A tryptophan on a strand near the start of the target chain is the most distinctive residue of this site, surrounded by aliphatic and other aromatic side chains. The target comes from intraflagellar transport protein 122 homolog, and the design is a 93-residue minibinder.

Target: MRAVKLWVDNVRDKDQNPQCIYDLAFHPEGKLLIVTAGSRVLVYDSSDGRVQQTLKGHRDLVYCLSYTRDGSRFASGGADKTVIIWDAESGEGVLKYTHNDSIQCLAYSPVSQLLLSCTSSDIG

Starting binder: GKKAVARVKLKAADNGLIAIAFSLFESDGKKPRLKNALIFVFNKEDFGEEGYEEFLKELKKLEFLEDEEAFEKFVESIEDEEFKEMVREARRR

Co-folded model of the target and the binder:
Amino acid sequence: MRAVKLWVDNVRDKDQNPQCIYDLAFHPEGKLLIVTAGSRVLVYDSSDGRVQQTLKGHRDLVYCLSYTRDGSRFASGGADKTVIIWDAESGEGVLKYTHNDSIQCLAYSPVSQLLLSCTSSDIG
Amino acid sequence: GKKAVARVKLKAADNGLIAIAFSLFESDGKKPRLKNALIFVFNKEDFGEEGYEEFLKELKKLEFLEDEEAFEKFVESIEDEEFKEMVREARRR
């Protein structure tokens, strides 16, 4: 009887339509899992799959997610050309940055609080 | 004809949990249409025969995996090599 350790969830938007999962990330200690769902970010309890929060703030698809090393904050970015920094405990958006093109990837530094972002036009 | 295409992303946590995200598309000509999007989460240590059977049960609900041979072809089509090796390892146990 091992089914208790496996959970599955359908990722949907507010209208219950499926949404492509572009990215997901575990909290560093593994207790939470954040997942892209259209213009939203879902915050799951890793142990049972309960959605603890649904974070709204982006106006278009979210493509990428990254946690800080200590798990206190995470970033999201996507097609609306913005990066939002979220407080992980409260779920509040604490900072918002606008770029000149879609955000394709995010990564927090493992040794500092610096966030690396890249866009569709970051070569030029 | 119609084809099933999957976008797969895998993440692992230090506490032993594995999350696999599937975005399942159906293509019948021009643009793929998203049919389903699922997250599977399991403990890495429990992915032996029982975890594999549970994983297969959930995948079969998606109607595109009818038997183990079809599942093997699906797994081989996935671009994420870590996921492919994990599934193959679990089947050997």

Every structure and binding outcome here is a computed prediction, not a measurement.

The binder starts with three strands against the target. Strand 1 lies along target Y22, L24 and F26, strand 2 meets C20, I21, L24, F26 and L33, and strand 3 pairs with the target strand carrying that tryptophan, W7. Mutations always refer to the binder. Each round is compared with the template, the best design so far, which changes only when a variant beats it.

Round 1, L34S+N36M+I39M+E54D, ranks worse than the template. On strand 3, binder S34 stays against target P18, Q19 and C20 and adds a hydrogen bond to the C20 backbone. Binder M39 keeps target W7 and V35 but trades V11 and Y44 for L24 and L33. Binder M36 only grazes the target, and the shorter D54 on helix 1 lets go of target L6. Altered hydrophobic packing may outweigh the new hydrogen bond, though no single mutation can be blamed.

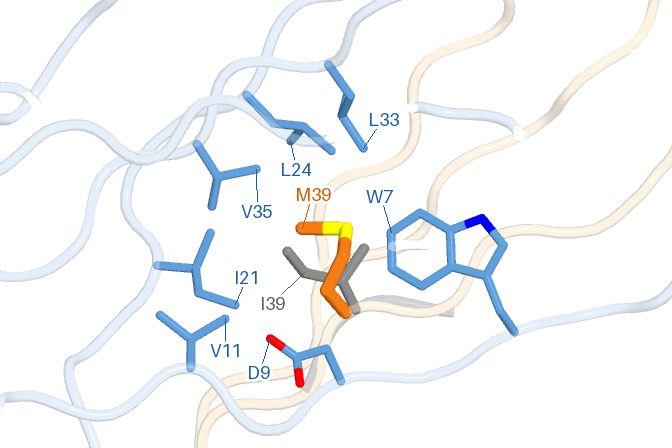
I39M with the old side chain in gray, the new one in orange, and target residues including W7, V11 and V35 in blue. Here and below, any dashes link polar atoms that lie close in one sampled model; only those that persist from model to model count as bonds in the text.

Round 2, A21W+S23A+F25L+F42H, is predicted to bind far worse. The binder cannot be placed with confidence, so only the old contacts offer clues. Binder A21 sits against target I21 and L24, where tryptophan may be too big, and alanine at binder position 23 lacks the hydroxyl that can bond to the target I21 backbone. The phenylalanines touching target C20 and L6 are replaced too.

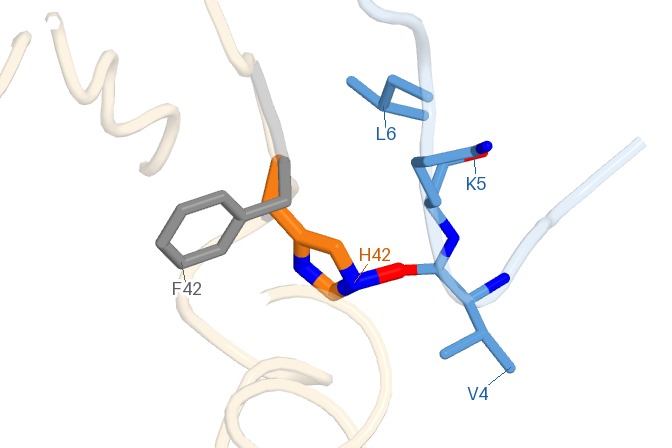
F42H beside target V4, K5 and L6.

Round 3, K11Y+L17Y+F22W+A37L, scores far below the template. Binder Y11 retains target L24 and F26, Y17 spreads onto target L6 and S47, and W22 makes no lasting contact. Binder L37 touches target V11 and I21, but the backbone hydrogen bond to V11 disappears, as do the contacts of binder R7 and K9 with target Y22 and L24. Together, the larger side chains may be shifting the sheet out of its seat.

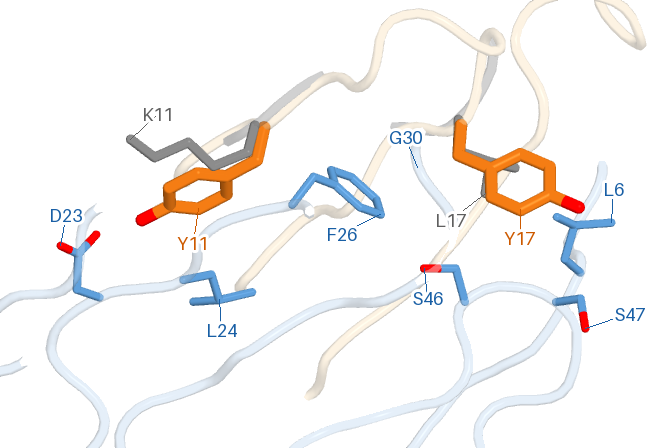
L17Y and K11Y with target residues including L6, L24, F26 and S46.

Round 4, D14K, leaves predicted binding about the same. This loop position only brushes target P28 with either side chain, which probably explains why reversing its charge matters so little.

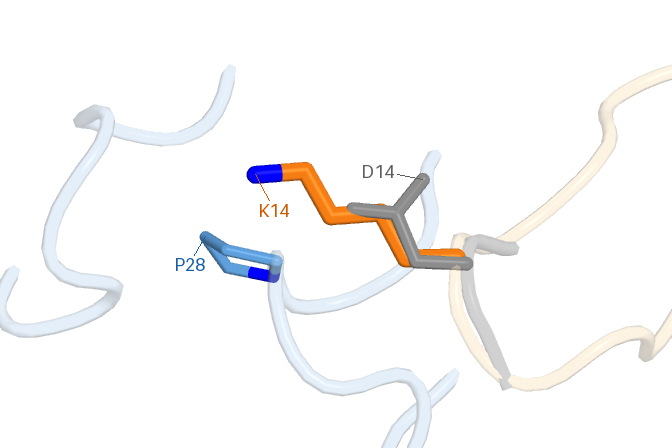
D14K next to target P28.

Round 5, A19Y+F40I+E50K+E58D, is expected to be a weaker binder. On strand 2, binder Y19 keeps target F26 and L33, reaches W7 and hydrogen-bonds to the S46 backbone. Meanwhile, binder L17 loses target F26 and S46, and binder A21 loses target L24, so the tyrosine may gain its contacts at its neighbors' expense. Binder I40 still meets target V8, while K50 and D58 on helix 1 have no consistent partner.

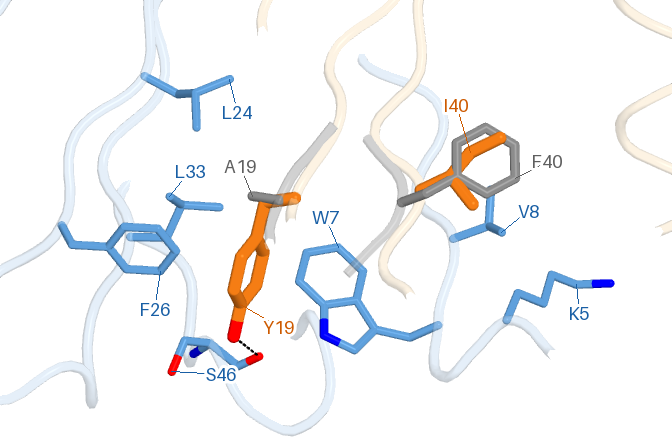
A19Y and F40I with target residues including W7, V8, F26 and L33.

Round 6, A19T+A21L+F25W+F42M, ranks level with the template. Binder T19 adds target L24 to F26 and L33, L21 and W25 keep their predecessors' partners, and M42 moves from target L6 to K5. Binder K9 and K11 pick up polar contacts along target Y22 to L24, while K11 loses target F26. Strand 2 seems to have room for moderately larger side chains, with no net benefit in this combination.

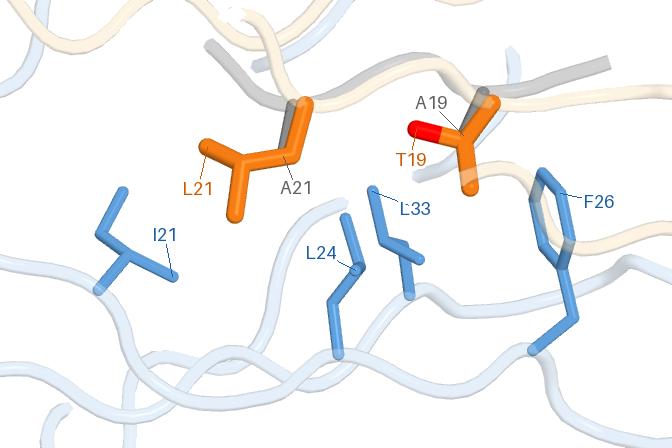
A19T and A21L against target I21, L24, F26 and L33.

Round 7, E58R, makes no real difference to the ranking. The glutamate on binder helix 1 touches target V8 and the arginine does not, which suggests that this contact is dispensable.

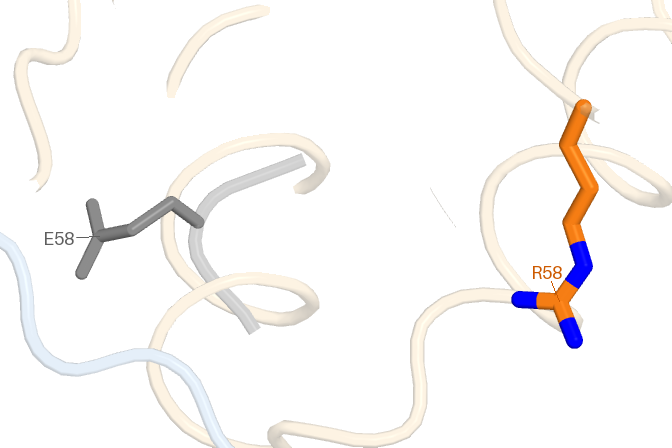
E58R with the old binder superimposed on the new pose and no target residue near enough to draw.

Round 8, I39R, is predicted to impair binding severely. Binder I39 nestles among target W7, V11, V35 and Y44 while its backbone hydrogen-bonds to target D9. With arginine, the prediction finds no reliable binding arrangement. The likely reason is the cost of burying a long, charged side chain in a hydrophobic pocket, and here the mutation is tested alone.

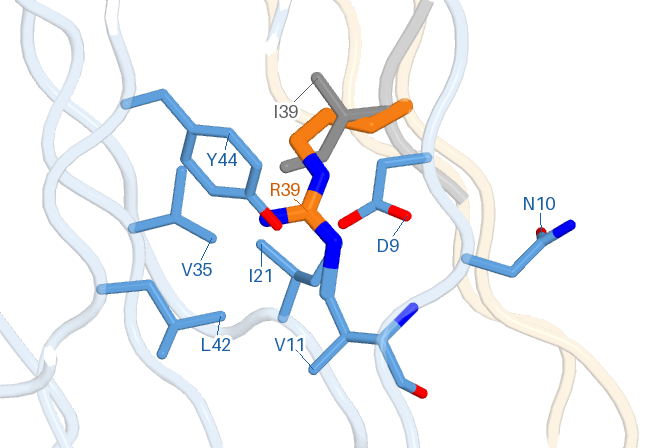
I39R among target residues including V11, I21, V35 and Y44.

Round 9, F40R, scores about even with the template. Binder R40 keeps the contact with target V8 and also lies along target K5, despite their like charges. Neighboring side chains on a strand point in opposite directions, so this one faces away from the pocket and can probably keep its charge in water.

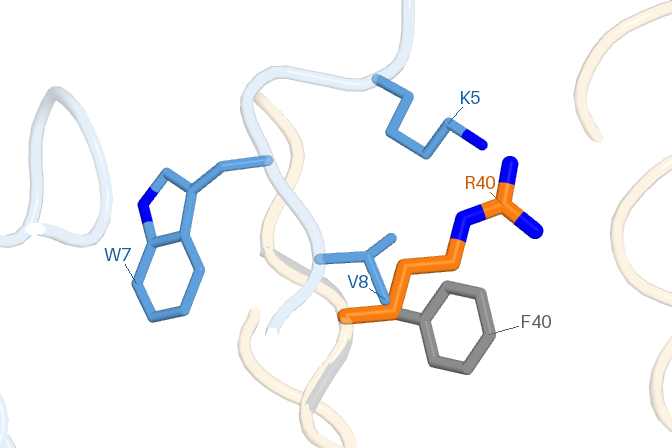
F40R near target K5, W7 and V8.

Round 10, L34Q, is predicted to bind worse. Binder L34 covers target P18, Q19 and C20, whereas glutamine holds only P18 and C20. A polar amide seems a poorer cover for this loop than leucine, which also fits the serine variant in round 1.

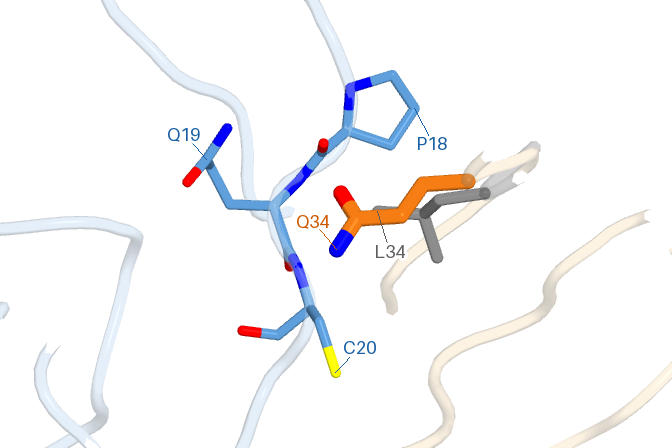
L34Q at target P18, Q19 and C20.

Round 11, S23N+F42Y+I78L+E82F, is predicted to improve binding and becomes the template. Binder N23 preserves the hydrogen bond to the target I21 backbone and now rests against I21 as well as C20. At the end of strand 3, binder Y42 lies on target V4 and K5 instead of L6. Binder L78 and F82 form no stable contact with the target, so any effect of theirs may be indirect. A snugger fit at positions 23 and 42 is plausible, but the credit belongs to the set.

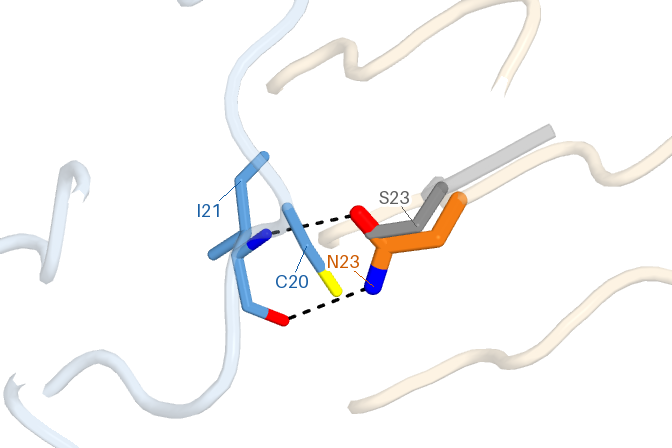
S23N beside target C20 and I21.

Round 12, K11I+A21V+N23M+F25V, ranks worse than this new template. Binder I11 adds target A25 to L24 and F26, V21 keeps target I21 and L24, and V25 loses a faint contact with target C20. Binder M23 still touches target C20 and I21 but cannot make the hydrogen bond to the I21 backbone. Leaving that backbone group without its partner may be part of the cost.

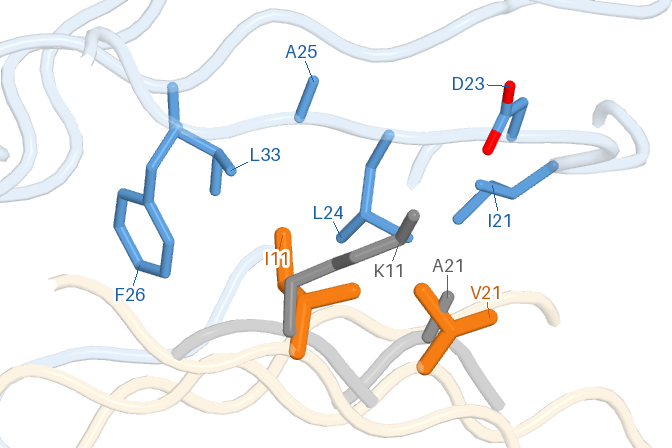
K11I and A21V with target residues including I21, L24, A25 and F26.

Round 13, A19L+L34A+F40Y+Y42L, scores below the template. Binder L19 extends to target L24 and A25, and Y40 adds target K5, but A34 gives up target Q19 and L42 gives up target V4. Binder K11 also comes off target F26. Shrinking position 34 is a reasonable suspect given round 10, and crowding at 19 may contribute.

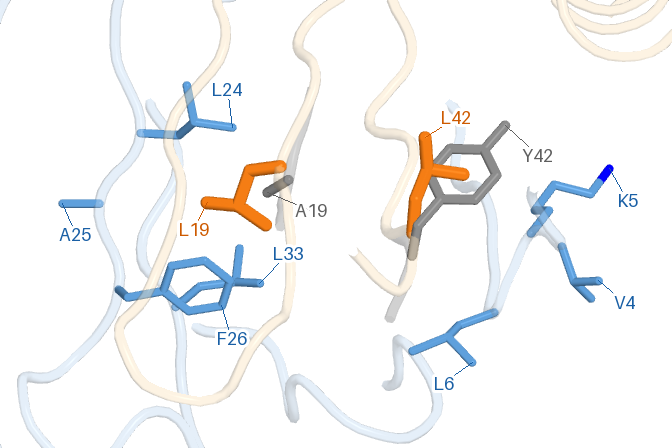
A19L and Y42L with target residues including V4, K5, L24 and F26.

Round 14, K9L, is expected to bind about as well as the template. On strand 1, leucine keeps target Y22 and L24 and drops D23, which forms a salt bridge with binder K11. Leucine can apparently stand in for the nonpolar stem of lysine while the neighboring lysine supplies the charge.

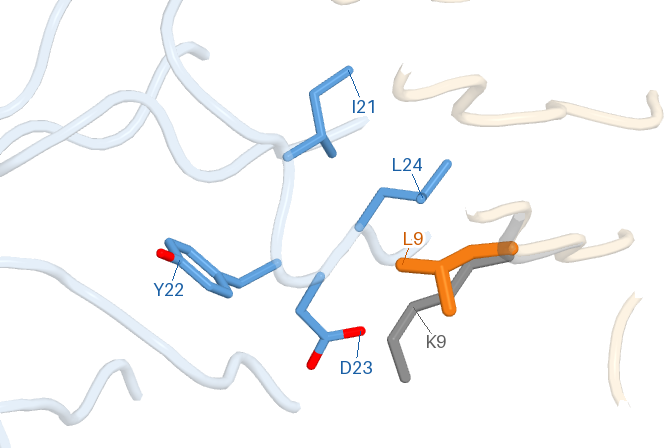
K9L along target I21, Y22, D23 and L24.

Round 15, A37L, ranks neither better nor worse. Binder L37 keeps the backbone hydrogen bond to target V11 and extends its side-chain contacts from target I21 to V11, R12, Q19 and C20. Losses elsewhere may offset this, as binder I39 leaves target Y44 and binder K11 leaves target F26. Leucine fits on this template, so it is unlikely to explain round 3 by itself.

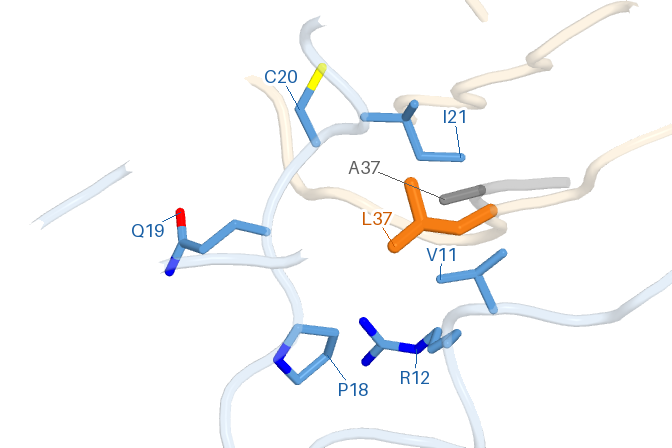
A37L among target residues including V11, R12, C20 and I21.

Round 16, A19L+A37F+L38M+D46I, is expected to be a much weaker binder. No trustworthy complex emerges. A rigid phenylalanine at binder position 37 could disturb the backbone pairing with target V11, especially with position 19 enlarged too. Binder L38, which touches target N10, also changes, and isoleucine cannot form the salt bridge between binder D46 and target R2. These effects cannot be separated.

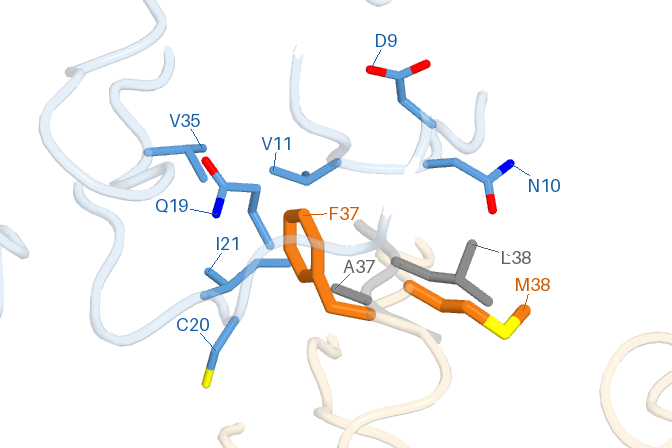
A37F and L38M near target N10, V11 and I21, with the variant superimposed on the earlier design's pose.

Round 17, E50S, has essentially no effect on predicted binding. Binder E50 on helix 1 only skims target V4, so there is presumably little to lose when serine falls short of it.

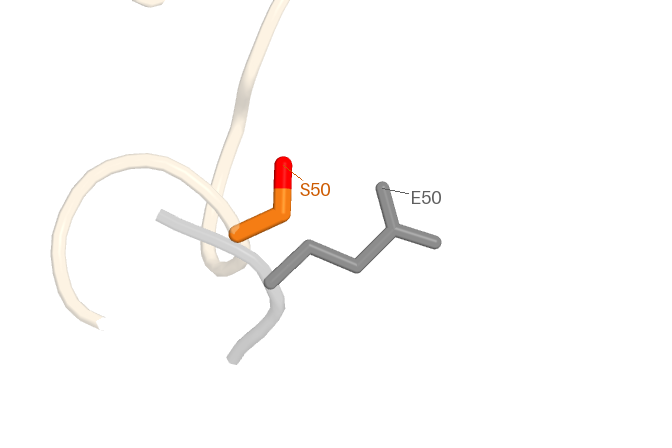
E50S, with no target residue close enough to show.

Round 18, K11G+A19G+L34D+D46A, ranks far worse. Binder G11 and G19 hardly reach target L24 and F26, D34 retains only a glancing contact with target P18, and A46 loses the salt bridge to target R2. Binder D14 gains contacts with target P28 and R69, but these do not compensate. The set strips nonpolar cover from separate patches, and glycines may also loosen the binder's strands.

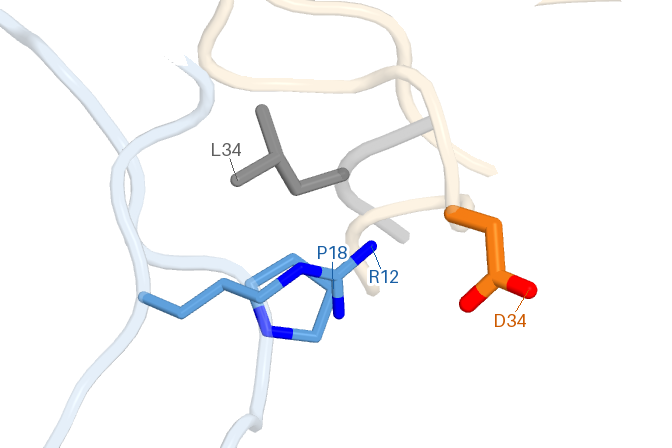
L34D near target R12 and P18, with the old binder superimposed on the new pose.

Round 19, V5R, scores above the template and replaces it. Neither valine nor arginine at this strand 1 position holds a contact with the target. Farther along the strand, binder K9 and K11 form salt bridges with target D23, and K9 hydrogen-bonds to the target Y22 backbone. Those same bonds appear in round 13, which ranks worse, so the contacts do not really explain the gain.

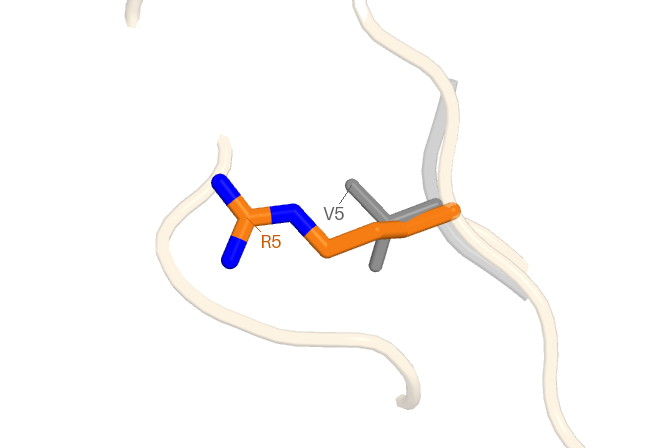
V5R, with no target residue within drawing range.

The best design overall carries V5R+S23N+F42Y+I78L+E82F. It is predicted to bind far better than the starting binder, with a confidently modelled interface.

Final binder: GKKARARVKLKAADNGLIAIAFNLFESDGKKPRLKNALIFVYNKEDFGEEGYEEFLKELKKLEFLEDEEAFEKFVESLEDEFFKEMVREARRR

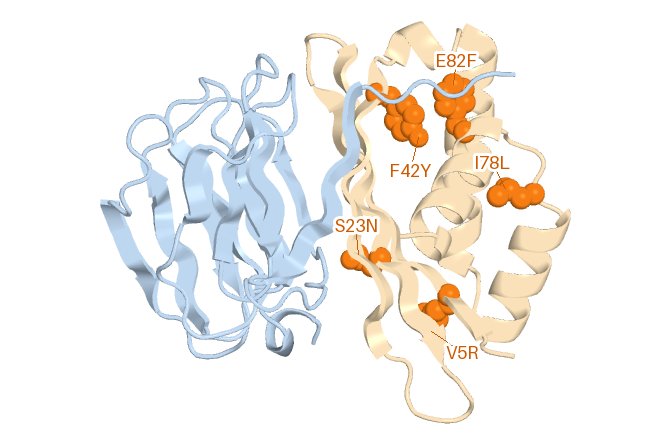
The final complex, with the target in pale blue, the binder in pale orange and side chains that differ from the start as orange spheres.

For this target, the predictions favor a binder strand whose positions 37, 39 and 41 pair through the backbone with target V11, D9 and W7. They favor isoleucine at binder 39, in the pocket of target W7, V11, V35 and Y44, and leucine at binder 34, over target P18 to C20. Binder 37 accepts alanine or leucine, and 40 tolerates even arginine.

On strand 2, the preferred designs have a small side chain at binder 19 against target F26 and L33, alanine or leucine at 21, and a small hydrogen-bonding residue at 23 for the target I21 backbone. Lysines at binder 9 and 11 suit target L24 and D23 by offering both a nonpolar stem and a charge, though leucine also serves at 9. Arginine at binder 5 is favored for unclear reasons, tyrosine at 42 only as part of a set, and positions 14, 50 and 58 look permissive.

The predictions argue most directly against a charge at binder 39 or a polar residue at 34. From grouped mutations only, they also caution against aromatic bulk at 19, 21 or 37 and against glycines facing target L24 and F26.